The surface this nanobody covers on its target, a bacterial 8-oxo-dGTP diphosphatase, is made of several strands, the C-terminal helix and neighbouring loops. It is largely leucine and isoleucine, bordered by polar and charged side chains. Every structure here is computed, and every effect on binding is a prediction, with nothing measured.

Target sequence: MGNSKPHFNVAAAIILKNDRVLITKRLKGSHLEGFWEFPGGKQEKGESLEDCLEREIDEELGLKIRANNSLLIVNHDYGFKSISLYVFGCTIIAGEPRALQCLEIRWVDPADLEKFEFPPPDLKIIELLNL

Starting nanobody: DVQLVESGGGLVQPGGSLRLSCAASGDISGINLFGWYRQAPGKQRELVATILRRGTTDYADSVKGRFTISRDNAKNTVYLQMNSLRPEDTAVYYCNALEITRGVEFINYWGQGTLVTVSS

A model of the two together, with the target as the first chain:
Amino acid sequence: MGNSKPHFNVAAAIILKNDRVLITKRLKGSHLEGFWEFPGGKQEKGESLEDCLEREIDEELGLKIRANNSLLIVNHDYGFKSISLYVFGCTIIAGEPRALQCLEIRWVDPADLEKFEFPPPDLKIIELLNL
Amino acid sequence: DVQLVESGGGLVQPGGSLRLSCAASGDISGINLFGWYRQAPGKQRELVATILRRGTTDYADSVKGRFTISRDNAKNTVYLQMNSLRPEDTAVYYCNALEITRGVEFINYWGQGTLVTVSS
Repeated sequence: MGNSKPHFNVAAAIILKNDRVLITKRLKGSHLEGFWEFPGGKQEKGESLEDCLEREIDEELGLKIRANNSLLIVNHDYGFKSISLYVFGCTIIAGEPRALQCLEIRWVDPADLEKFEFPPPDLKIIELLNL
Repeated sequence: DVQLVESGGGLVQPGGSLRLSCAASGDISGINLFGWYRQAPGKQRELVATILRRGTTDYADSVKGRFTISRDNAKNTVYLQMNSLRPEDTAVYYCNALEITRGVEFINYWGQGTLVTVSS
């Protein structure tokens, strides 16, 4: 069995306010620099996906959210690894987002998301938001 | 104002097949996706499959290749074809419809559920 590759669970948040969705610009410059994403991160050992998302959003944005049920699962196979991207609708509990671990944050009308560059898995989130 | 009614659950042997149906009624014009969730005894409800407004589908890794979600727009009905069933698939299956109201809030509509039992 020489083809056992790692699989990661990743959580991403749809955070809505005033008809707009929150997106963040990647901080790291070498890989996907200039790309936008829905905020979130990789699940760590011993935490639920909801806890992962609430932790990541607090760390990255200083924002307190409640992750509701998962709305969408996007499976993606990079060949050398695979991911399951779990997309959650989230409710803001407290605070305002700040760019603590990302280059930029922006509130964007869903109709304008096509004007931003996203990694391929995130395109299904844009499709979900687009009536 | 959206109502969902599931049917098609039952008892089946491992390796068997079932097709679940979800009849949607009411004002479904604003629905962004339909989904199937399941909840086994003592476990959290989990997402199984989704179908977006334009027909794009996605699946939980545990059912990929065995389950197929589809939609008949003329009948306002969403289906879950479940093949190669395993005891681990035993759960109450719930149909879900998601509405995102002008990017402000997430409204989930749920059916009452249909029981699927896969017994060895």

Residues are numbered sequentially along each chain, with no antibody numbering scheme. At the start, the binder's CDR1 and CDR2 meet the target's helix and tail at K124, E127, L128 and L131. Its framework lies across target residues N69 to I73, and CDR3 reaches target residues I14, L16, D19 and G89. Each mutant is made from the best design so far and compared with it.

## Mutant 1: F106->I

The binder's F106, in CDR3, rests on a nonpolar patch formed by target strand residues I14, L16, L71 and G89. With isoleucine there, predicted binding is much weaker, and the starting design is kept.

I106 still touches L16 and L71 but no longer reaches I14 or G89. Other CDR3 residues pick up contacts: L98 with target L128, I100 with L129, and the G103 backbone with D19. These evidently do not compensate in this design, where the short, branched side chain probably covers the patch less well than a flat ring.

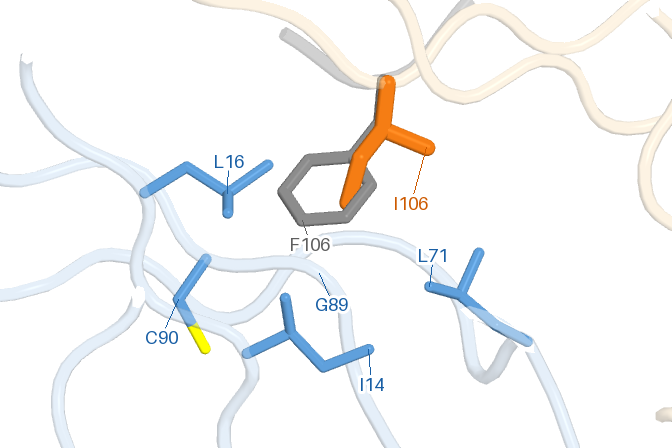
F106->I beside target residues I14, L16, L71, G89 and C90, with the old side chain gray, the new one orange and the target's residues blue. These views use one predicted model apiece and draw its polar contacts as dashes; a bond that most other predictions lack is treated as absent in the text.

## Mutant 2: Y59->F

Y59, in the binder's CDR2, hydrogen bonds through its backbone to target N75. Removing its hydroxyl leaves predicted affinity about level, so tyrosine stays.

F59 makes the same bond. A main-chain contact does not need the hydroxyl, which likely explains the tolerance.

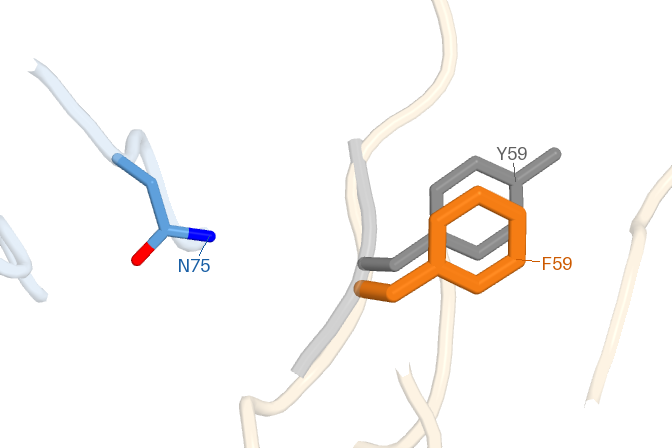
Y59->F next to the target's N75.

## Mutant 3: V104->Y

The binder's V104 sits in CDR3, only grazing target L16 and D19. The tyrosine mutant underperforms in silico and is set aside.

Y104 does pack against both residues. Elsewhere, binder L98 gains contact with target L128 while binder L52 loses it. A bulky ring may fit awkwardly beside the polar loop carrying D19, and the added contact brings no predicted benefit.

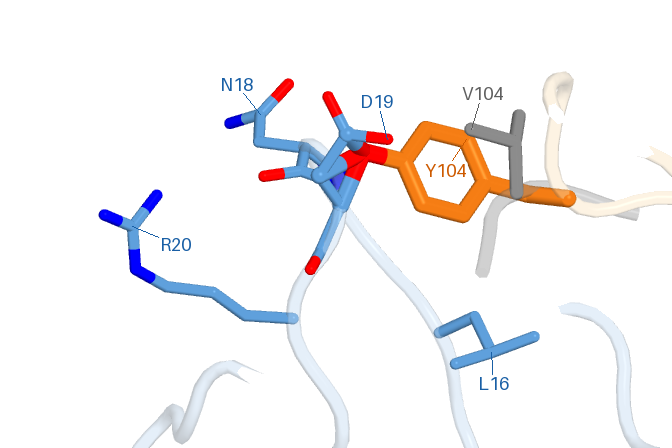
V104->Y with target residues L16, N18, D19 and R20.

## Mutant 4: L33->F

In CDR1, the binder's L33 leans on L128 of the target helix. The modelled interaction gets far weaker with phenylalanine, and the mutation is dropped.

F33 touches target L71 as well as L128, and binder R54 comes against E127. Although a ring suits these leucines chemically, it may take up too much room between strand and helix and disturb how the rest of the binder sits.

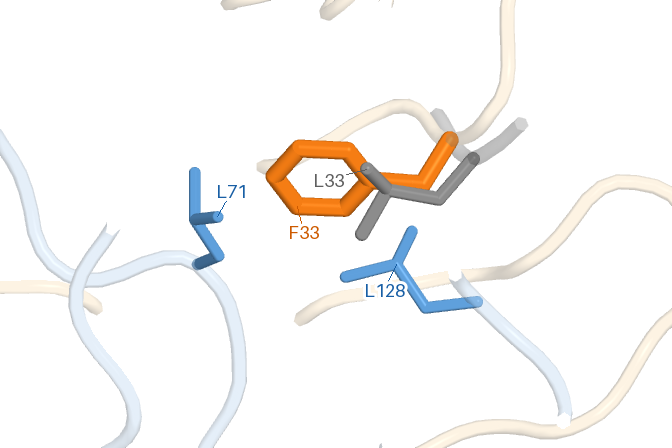
L33->F near the target's L71 and L128.

## Mutant 5: F106->L

This mutation returns to the CDR3 ring that covers target I14, L16, L71 and G89. Predicted affinity falls, so the starting design remains the best design so far.

L106 keeps only L16, while binder L98 and I100 again pick up target L128 and L129. Poorer coverage of the patch is a plausible cause. However, leucine keeps less of the patch than isoleucine and yet costs less, an order the contacts do not explain.

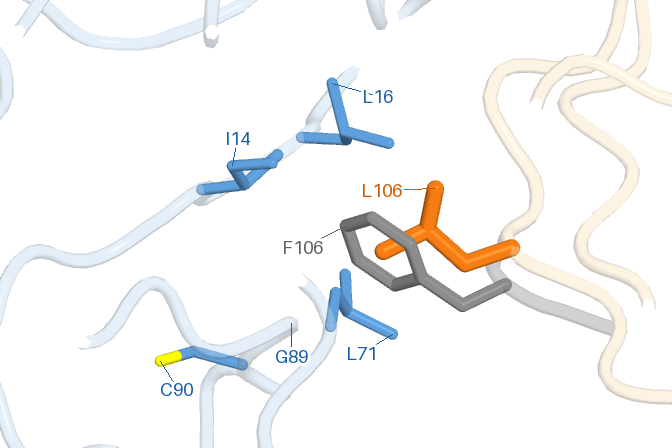
F106->L with the target's I14, L16, L71, G89 and C90.

## Mutant 6: I31->L

The binder's I31, in CDR1, makes only glancing contact with L131, the last residue of the target sequence. By the score the mutant is essentially tied, and it is not carried forward.

L31 is just as peripheral. Exchanging similar nonpolar side chains this far out probably changes little that the target can sense.

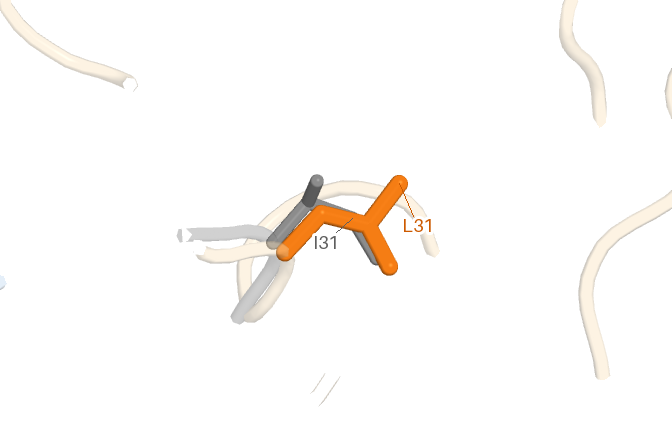
I31->L, with no target residue near enough to draw.

## Mutant 7: L33->A

Binder L33, the CDR1 residue packed against target L128, is now cut back to a methyl group. Predicted binding is stronger, and this mutant becomes the best design so far.

A33 hardly reaches L128, and binder L98 now packs there. That L98 contact also appears in mutants that fare worse, so it cannot be the whole explanation. Alanine ranks above leucine and phenylalanine far below, which suggests that space is tight and a small residue lets the surrounding surfaces settle together.

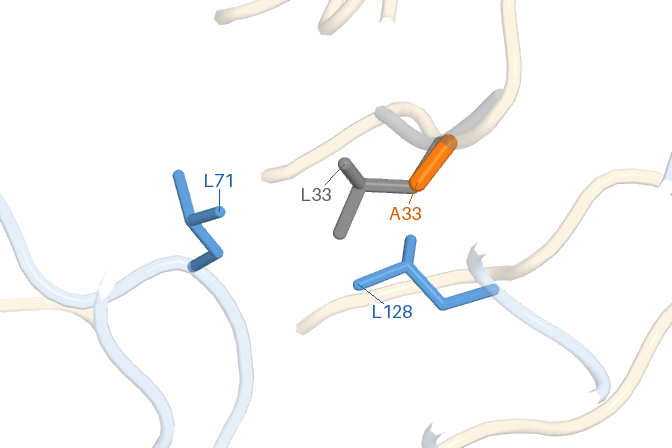
L33->A near target residues L71 and L128.

## Mutant 8: R54->H

R54, in the binder's CDR2, skims target E127 and L131. Histidine makes no appreciable difference to the modelled interaction, and arginine is retained.

H54 hydrogen bonds to the backbone of L131. Binder T56 gains packing on target E127, while binder D58 loses its packing on I73. These changes may offset one another, or a bond to the end of the chain may simply be worth little.

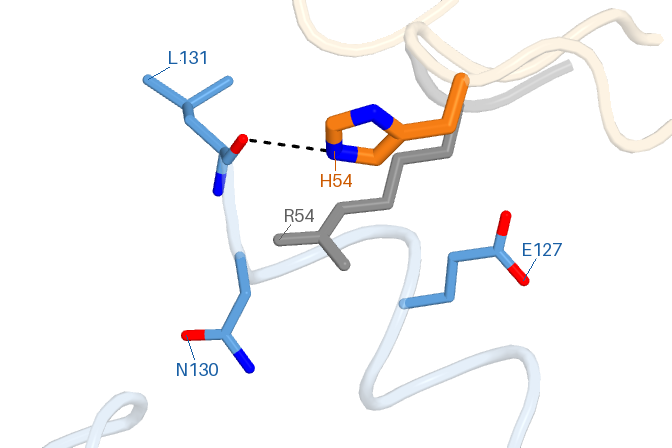
R54->H beside the target's E127, N130 and L131.

## Mutant 9: T57->S

The binder's T57, also in CDR2, lies at the fringe of target K124. Predicted affinity holds about steady with serine, and the best design so far is unchanged.

S57 is equally marginal to K124. The methyl group that distinguishes threonine appears to have no role at the interface.

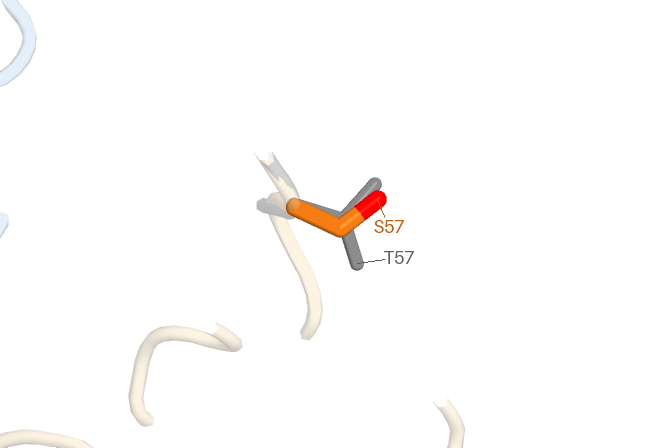
T57->S, where no target residue lies within drawing range.

## Mutant 10: V104->S

In the design carrying A33, the binder's CDR3 residue V104 packs against target L16 and K17. The serine mutant outperforms it in silico and takes over as the best design so far.

S104 keeps contact with L16 and hydrogen bonds to target D19, with the side chains and backbones of both residues taking part. Binder I100 loses its packing on L128. A small hydroxyl side chain can approach an acidic loop closely and donate a hydrogen bond, which valine's cannot, and this probably accounts for the gain.

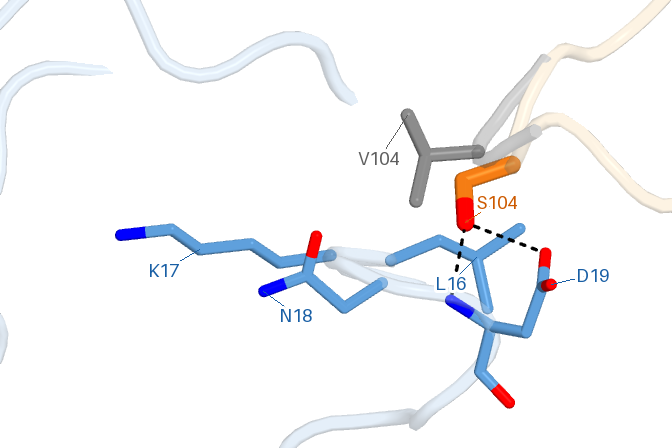
V104->S with target residues L16, K17, N18 and D19.

## Mutant 11: S104->R

The binder's new S104 touches target L16 and is hydrogen bonded to D19. Arginine in its place is inferior by the score, so serine stays.

R104 only brushes L16, and the bonds to D19 disappear, although binder I100 regains L128. No salt bridge forms despite the opposite charges. Together with the tyrosine result, this suggests that the site rewards a short, well-placed polar group over a long or bulky one.

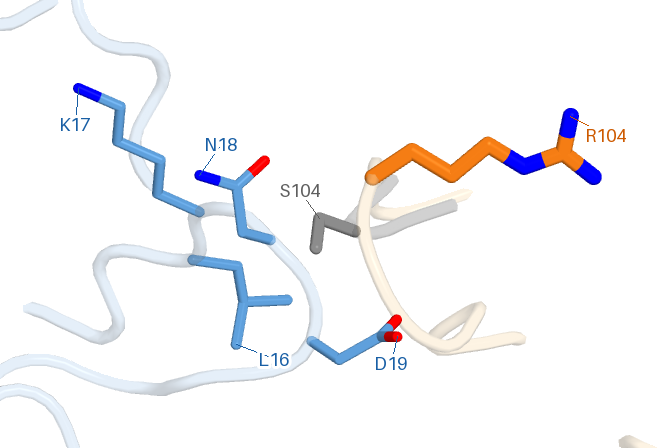
S104->R beside the target's L16, K17, N18 and D19.

## Mutant 12: T101->S

T101, in the binder's CDR3, has only faint contact with target D19. Predicted binding is much the same with serine, and the mutation is not kept.

S101 stays at the margin. The binder's backbone hydrogen bond to D19 passes from S104 to G103, which looks like an even exchange within the loop.

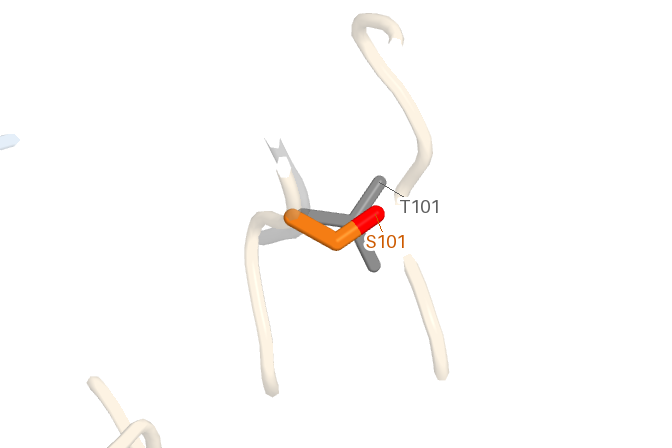
T101->S, with no target residue close enough to appear.

## Mutant 13: D58->A

The binder's D58, in CDR2, packs against K124 of the target helix and forms a salt bridge with it. Predicted affinity rises with alanine, making this the best design so far, with A33 and S104 carried along.

A58 lightly touches target L72, I73 and K124. The salt bridge is gone, and the backbone of binder T57 now hydrogen bonds to K124. One reading is that holding a carboxylate beside nonpolar L72 and I73 costs more in lost hydration than the bridge repays, especially when the lysine can find another partner.

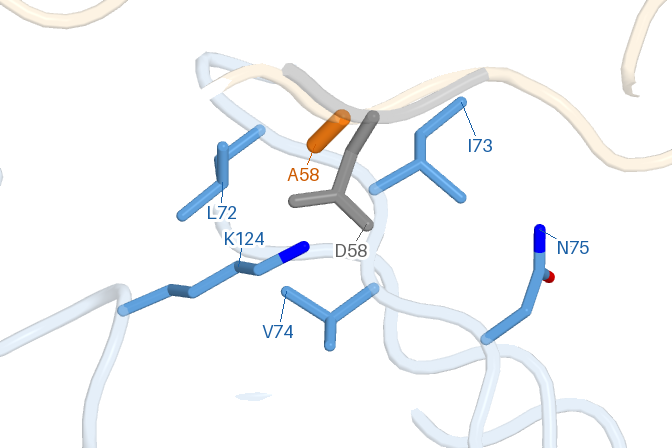
D58->A among target residues L72, I73, V74, N75 and K124.

## Mutant 14: F106->I

The first mutation is repeated on the design with A33, A58 and S104, where binder F106 still covers target I14, L16, L71 and G89. This time the modelled interaction is about unchanged, and phenylalanine remains.

As before, I106 keeps L16 and L71 and gives up I14 and G89, so its contacts do not explain the different outcome. The intervening mutations may make the interface less dependent on the ring, though none can be singled out. The predicted cost of a mutation can depend on the design that receives it.

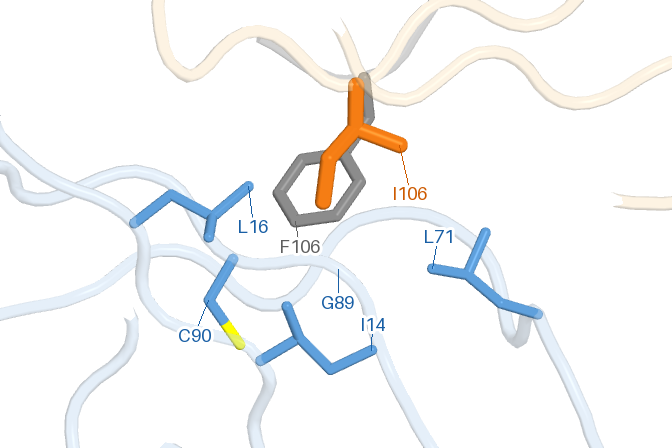
F106->I with target residues I14, L16, L71, G89 and C90.

## Mutant 15: T57->D

Binder T57, in CDR2, now holds target K124 through a backbone hydrogen bond. Aspartate performs about equally in silico and is not adopted.

D57 keeps that bond without forming a salt bridge, and binder T50 gains a hydrogen bond to the backbone of target L71. As the serine mutant also suggests, the side chain at position 57 seems to matter little.

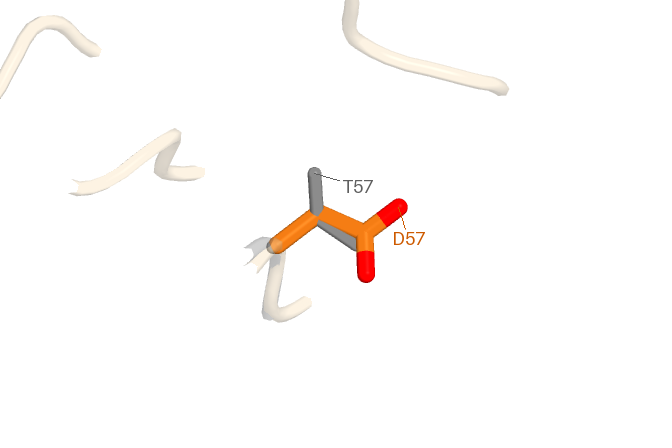
T57->D, shown with no target residue because none is close enough.

## The resulting design

The best design overall is mutant 13, which carries L33->A + D58->A + V104->S. Its predicted binding is far stronger than that of the starting nanobody, and its interface is modelled with confidence.

Final sequence: DVQLVESGGGLVQPGGSLRLSCAASGDISGINAFGWYRQAPGKQRELVATILRRGTTAYADSVKGRFTISRDNAKNTVYLQMNSLRPEDTAVYYCNALEITRGSEFINYWGQGTLVTVSS

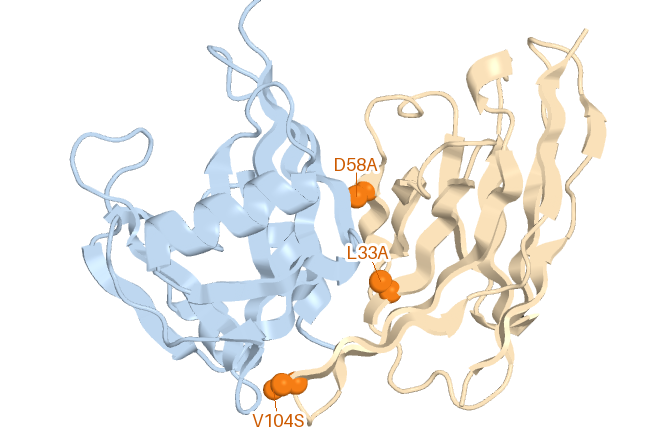
The whole final complex, with the target pale blue, the binder pale orange and the side chains that differ from the start as orange spheres.

## What the predictions favor

The modelled interface has a nonpolar centre. Binder L47 and T50 lie on the target's L71 to I73 strand, L52, L98 and I100 meet the helix leucines L128 and L129, and F106 covers I14, L16, L71 and G89. Around them, binder Y37 and N108 hydrogen bond to target N69, T56 to E127, and the backbones of T57 and Y59 to K124 and N75. Of these positions, only 57, 59 and 106 are varied, so the others are supported by contacts alone.

The predictions favor a small residue at binder position 33, alanine over aspartate at 58, and serine at 104 to pair with target D19. Phenylalanine is the safest choice at 106, although the improved design tolerates isoleucine. The substitutions tried at 31, 54, 57, 59 and 101 change little.

They disfavor a ring at 33 and tyrosine or arginine at 104, and they give no reason to preserve the salt bridge to target K124. Each mutation that is kept makes a side chain smaller, so this surface appears to reward a close fit and well-placed hydrogen bonds more than added bulk or charge.